Client: The target is a polymerase nucleotidyl transferase domain-containing protein from Candidatus Gottesmanbacteria.

Target sequence: MRDIQEEAKLLAAKIVNYCRPQKIILFGSVARNEKDNDSDIDFLIVKESEKKRPFRIKEVFEALRGVERNYPLDVIVYTPSELEKRLFLGDYFIKRILTEGKVIYGQE

Starting binder: QNFFEKEIYDFLEDFESKEDIIDFITDFLASNGLSKELIEQFKEKAKKMSPQRLEELIAKMMKLQSYRPMSEKELEEIVKEFLEN

A model of the two together, with the target as the first chain:
Amino acid sequence: MRDIQEEAKLLAAKIVNYCRPQKIILFGSVARNEKDNDSDIDFLIVKESEKKRPFRIKEVFEALRGVERNYPLDVIVYTPSELEKRLFLGDYFIKRILTEGKVIYGQE
Amino acid sequence: QNFFEKEIYDFLEDFESKEDIIDFITDFLASNGLSKELIEQFKEKAKKMSPQRLEELIAKMMKLQSYRPMSEKELEEIVKEFLEN
Repeated sequence: MRDIQEEAKLLAAKIVNYCRPQKIILFGSVARNEKDNDSDIDFLIVKESEKKRPFRIKEVFEALRGVERNYPLDVIVYTPSELEKRLFLGDYFIKRILTEGKVIYGQE
Repeated sequence: QNFFEKEIYDFLEDFESKEDIIDFITDFLASNGLSKELIEQFKEKAKKMSPQRLEELIAKMMKLQSYRPMSEKELEEIVKEFLEN
């Protein structure tokens, strides 16, 4: 059984192959190395899309169809412009992700 | 976890109508292999349900999907229970 860091990398690779996002940021307890207290994998995915957010999340999980997962996966998907808008408006949740998260795919 | 639940409620606001909600659910069910018969039963009942009840179903399905890969059987059970009131 792979550990949570190995699983995060595996899932990110599957998502990249299927969805072709611009960036994936790992955040939350795994990014802070607190894995014993929180076993969830948390991704912020930056991807240009014309779909409403529920459909973007559904697409991510379609990329993972048939893939064994040992840890819960939580995903949020924003377009680049949506992310910029939230930062401009002072969204502290997004600021925290960018401060504490690790870019595991794409340009920093 | 708390912020994931908050994100679910946040993205539910993207739906502009009850029809959008029903379309999302039926697409979700079809993608996960549910039979056309069960999907049609869902659609007929969903027309009479409140948007709030339909959003509760979405939240439940999304939470299950977060925890582990869903089986067709698990999803069928969730849908059948939801339809029974």

Consultant: All the structures and binding outcomes we discuss are computed, not measured.

Client: What's F11L/F24N/S66R likely to do to binding?

Consultant: Likely diminish it sharply, leaving no reliable pose. In the parent, our best design so far, F11 rests against target R53, P54 and I57, and F24 against P54, F55 and K58. Binder S66 hydrogen-bonds to target R69, L73 and D74. Losing either ring or crowding that network with arginine could be responsible.

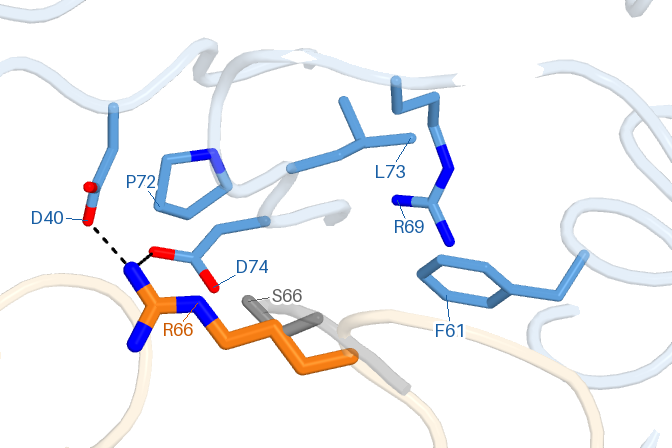
S66R near target R69, L73 and D74, with the old side chain gray, the new one orange and target residues blue. These views use one predicted model apiece and draw its polar contacts as dashes; the description keeps to bonds found in a majority of the models.

Client: Explain how N32Q changes binding.

Consultant: It erodes predicted binding. On the second helix, N32 only grazes target R65, and glutamine grazes E62 too. Elsewhere, binder S31 loses its hydrogen bond to target K58 and binder M62 leaves I57, although F4 and E7 gain contacts. The cost may be an indirect shift in fit.

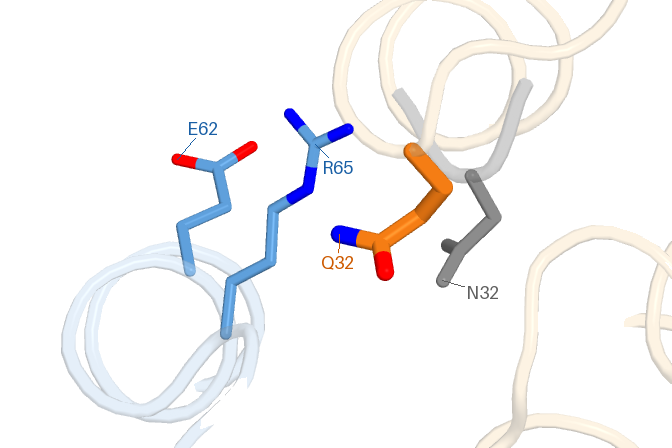
N32Q beside target E62 and R65.

Client: Does E16T strengthen binding?

Consultant: No, predicted binding stays about the same, and we keep the parent. E16, in the loop after the first helix, forms a salt bridge with target K52, which threonine hardly reaches. That bridge seems dispensable, perhaps because binder D20 also pairs with K52.

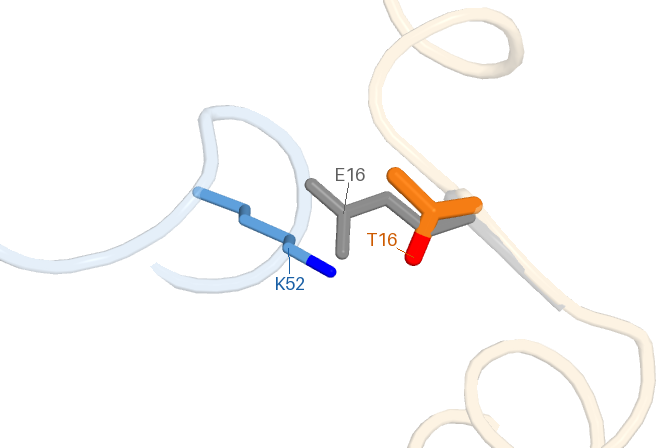
E16T beside target K52.

Client: What's M62V likely to do to binding?

Consultant: Likely diminish it greatly, and the model can no longer place the binder with confidence. M62 extends from the fourth helix to target I57. Valine is also hydrophobic, but it is shorter and less suited to helices, so it may fail to span the gap.

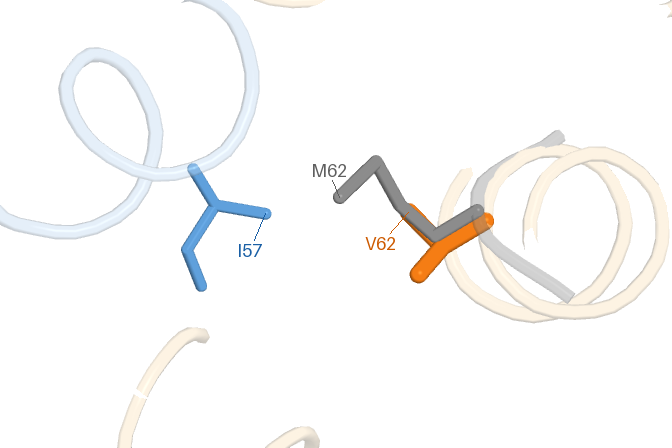
M62V beside target I57.

Client: Briefly, how does F4L/F28V/S66A change binding?

Consultant: It severely erodes predicted binding, with no dependable pose. In the parent, F4 lies against target D74 and F28 against K58. Both rings give way to smaller groups, while alanine lacks the hydroxyl that S66 offers to the target's L73 and D74. Any of these losses could matter.

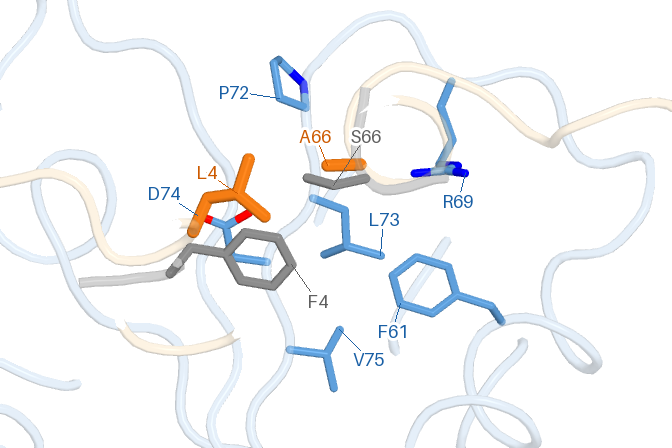
S66A and F4L near target F61, R69, L73 and D74.

Client: Does Q65Y strengthen binding?

Consultant: No, predicted binding gets much weaker, and the pose becomes uncertain. Q65, on the fourth helix, lies against target F61 while its backbone hydrogen-bonds to R69. Tyrosine might seem a natural partner for F61, but its rigid ring may be too bulky here.

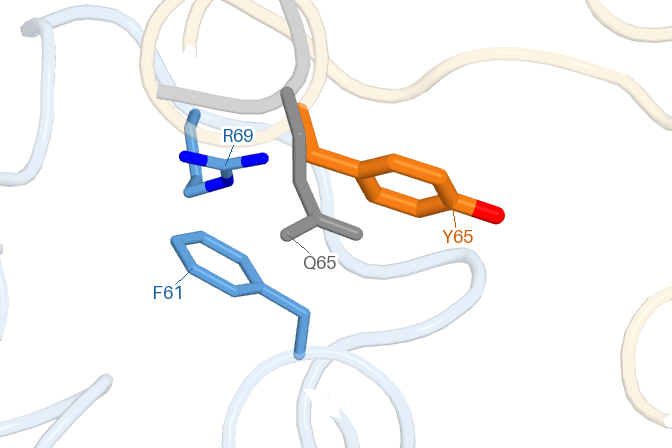
Q65Y beside target F61 and R69.

Client: What's D14H likely to do to binding?

Consultant: Likely diminish it sharply, with no convincing complex. On the first helix, D14 nestles against target K52, R53 and P54, engaging R53 through both a salt bridge and a hydrogen bond to its backbone. Histidine removes the negative charge and adds a ring, probably a poor match for this basic patch.

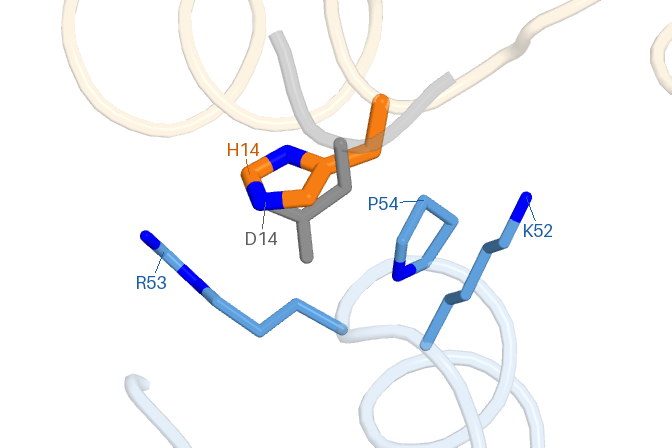
D14H beside target K52, R53 and P54.

Client: How does F24E/R68E/P69Y change binding?

Consultant: It badly erodes predicted binding, and no trustworthy pose emerges. Glutamate puts a charge where F24 covers the target's nonpolar P54 and F55, which is plausibly costly. But binder loop residues R68 and P69 both contact target R69 in the parent, so their changes may contribute.

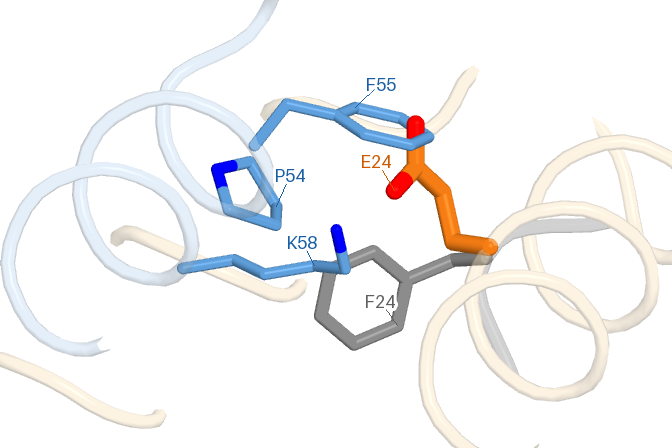
F24E laid onto the parent's pose, beside target P54, F55 and K58.

Client: Does D10Y/Q65S/P69W strengthen binding?

Consultant: No, predicted binding gets far weaker, with the placement unresolved. Tyrosine cannot keep D10's salt bridges to target R53 and R86. Serine offers target F61 less surface than Q65 does, and tryptophan adds bulk beside target R69. Their effects can't be separated.

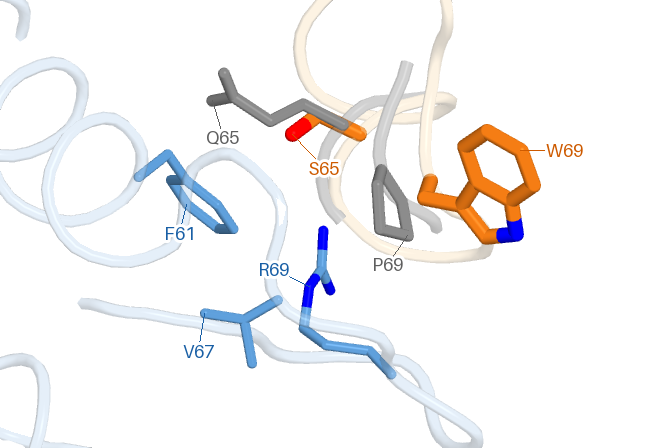
P69W and Q65S laid onto the parent's pose, near target F61, V67 and R69.

Client: What's F28G/S31Q/S66V likely to do to binding?

Consultant: Likely diminish it greatly, again without a reliable pose. Glycine removes the ring lying against target K58 and may loosen the second helix. Glutamine could disturb S31's hydrogen bonds to target K58 and E62, and valine removes S66's hydroxyl. Every mutant so far that replaces S66 fares badly, but each carries other changes.

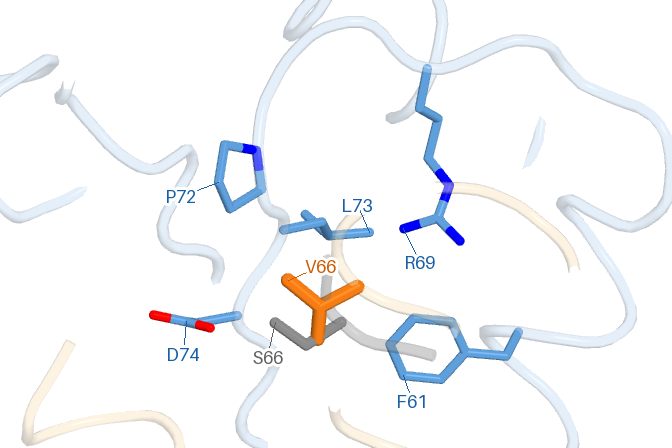
S66V near target R69, L73 and D74.

Client: Briefly, how does E16D/S31K/Q65L change binding?

Consultant: It leaves predicted binding about as it is, so the parent stays. D16 keeps the salt bridge to target K52. K31 trades serine's side-chain hydrogen bonds for a salt bridge to target E62, but approaches the like-charged K58, so the effects may cancel. L65 preserves the contacts with target F61 and R69, suggesting that a medium-sized side chain fits without needing to be polar.

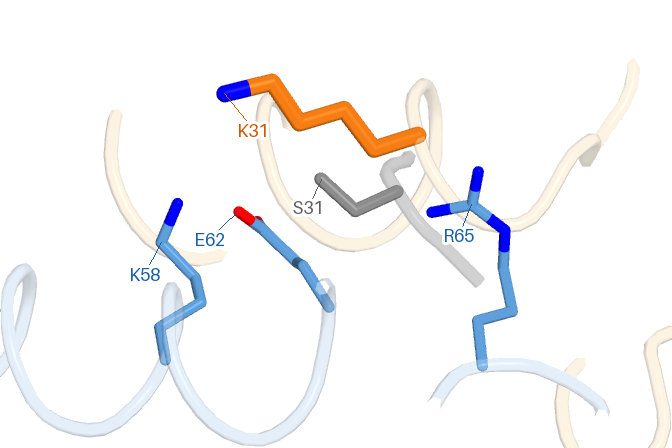
S31K beside target K58, E62 and R65.

Client: Does F24L strengthen binding?

Consultant: No, predicted binding gets much weaker, and the binder has no clear placement. This isolates the ring that covers target P54, F55 and K58. Leucine keeps the hydrophobic character, so the patch appears to need phenylalanine's broad, flat face.

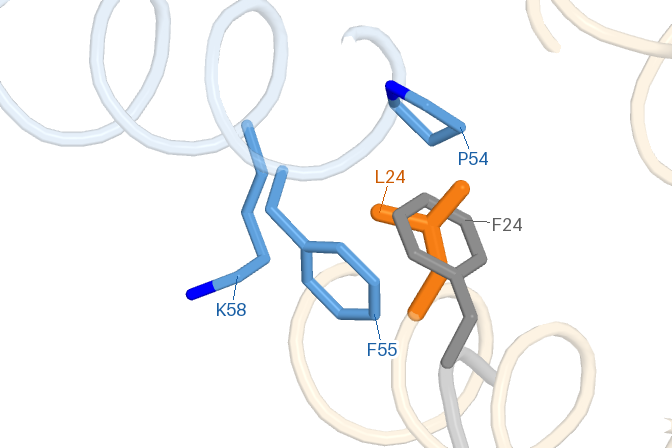
F24L beside target P54, F55 and K58.

Client: What's D14Q/S31W/Q65Y likely to do to binding?

Consultant: Likely diminish it sharply, leaving the pose in doubt. Q65Y is already damaging alone, so we learn little about the others. Glutamine gives up D14's salt bridge to target R53, and tryptophan could crowd target K58 and E62, where S31 makes hydrogen bonds.

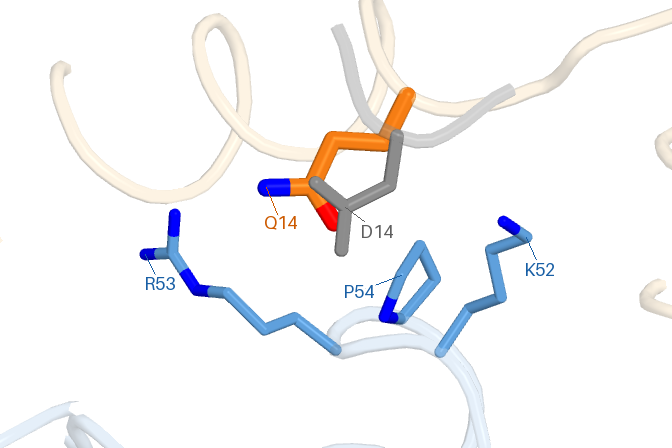
D14Q beside target K52, R53 and P54.

Client: Explain briefly how M62F changes binding.

Consultant: It boosts predicted binding, and this mutant becomes the parent. Methionine contacts target I57, while phenylalanine keeps that contact and reaches P54 as well. Together with valine's poor showing, this suggests the site rewards a large hydrophobic side chain.

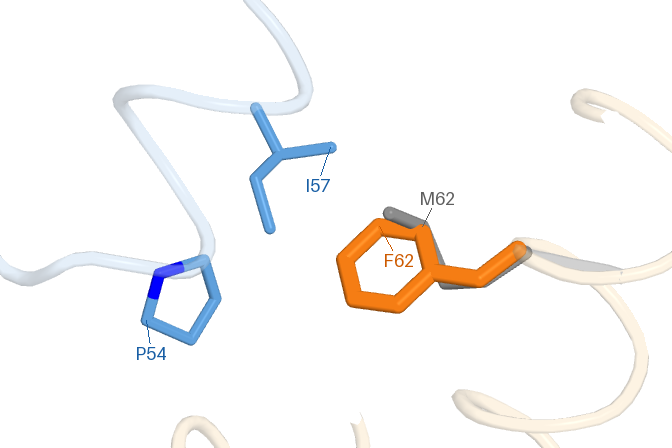
M62F beside target P54 and I57.

Client: Does Q1S/D14E/D20E strengthen binding?

Consultant: Yes, it strengthens predicted binding, and all three changes join M62F in the parent. Q1 has no lasting target contact, whereas S1 hydrogen-bonds to target D40 and D74. E14 retains the salt bridge and hydrogen bond to target R53, and its backbone now bonds to K52. E20 keeps its salt bridge to K52 and also lies against it. Binder F3 and F4 gain contacts with the target's strands, while D10 and D27 lose some of theirs. No single change can take the credit.

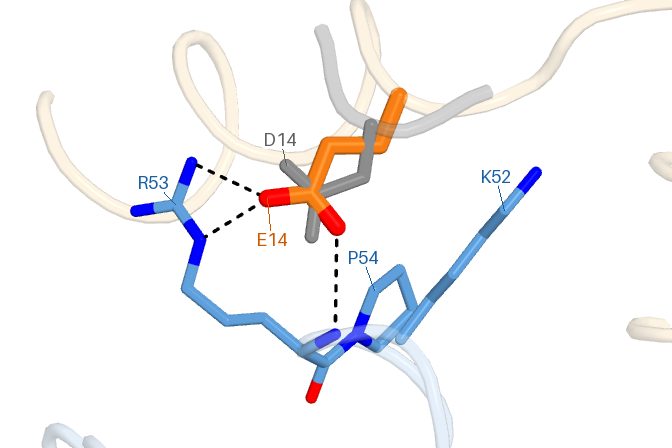
D14E beside target K52, R53 and P54.

Client: What's F11S likely to do to binding?

Consultant: Likely enhance it, so we carry it forward. Serine on the first helix still touches target R53 and P54 but gives up I57. Binder F4 gains target F61, and E14 settles against K52. Binder D10 swaps its salt bridge with R53 for a backbone hydrogen bond, and S31 loses its bond to target E62. The contacts don't clearly explain the gain. With binder F62 now covering P54 and I57, a smaller neighbor may relieve crowding.

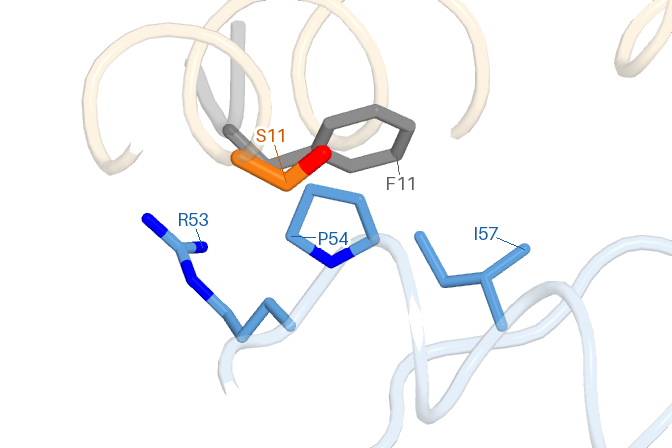
F11S beside target R53, P54 and I57.

Client: How does P69S change binding?

Consultant: It leaves predicted binding essentially as it is, and the parent stays. Proline leans on target R69, whereas serine hydrogen-bonds to the backbone of target L64 and G66. Binder S31 loses its backbone bond to target R65. It looks like an even trade.

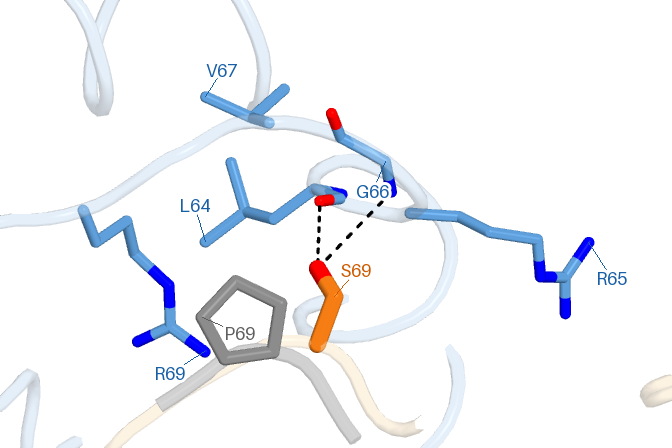
P69S near target L64, G66 and R69.

Client: Which design is best overall?

Consultant: The one carrying Q1S/F11S/D14E/D20E/M62F. It is predicted to bind far better than the starting design, with a confidently modelled interface.

Final binder: SNFFEKEIYDSLEEFESKEEIIDFITDFLASNGLSKELIEQFKEKAKKMSPQRLEELIAKMFKLQSYRPMSEKELEEIVKEFLEN

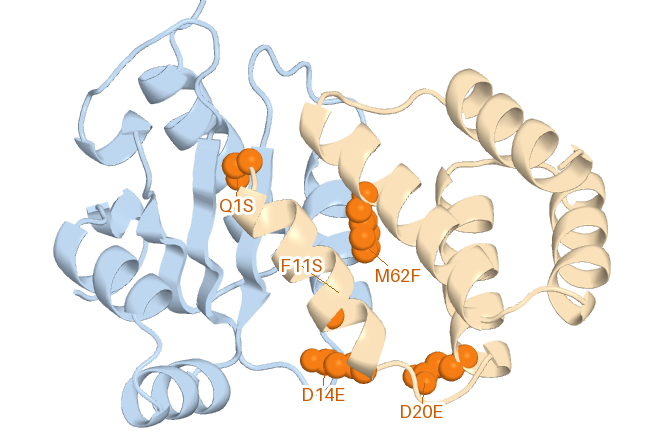
The final complex, with the target pale blue, the binder pale orange and side chains that differ from the start as orange spheres.

Client: What does this target want from a binder?

Consultant: The predictions favor aromatic rings at binder positions 24 and 62, covering the target helix around P54, F55, I57 and K58. They favor acidic residues facing target K52 and R53, especially at binder 14, with E7 and E20 adding salt bridges. With F62 present, serine does better than phenylalanine at 11. Position 65 accepts glutamine or leucine against target F61.

Along the target's strands, the best design keeps F3 and F4 for packing and uses S1 and S66 to hydrogen-bond around target D74, while F28 rests on target K58. These positions look worth preserving, though none is tested alone. Binder positions 16, 31 and 69 tolerate some variation.

The predictions argue against leucine at 24, valine at 62, histidine at 14, tyrosine at 65 and, less strongly, glutamine at 32.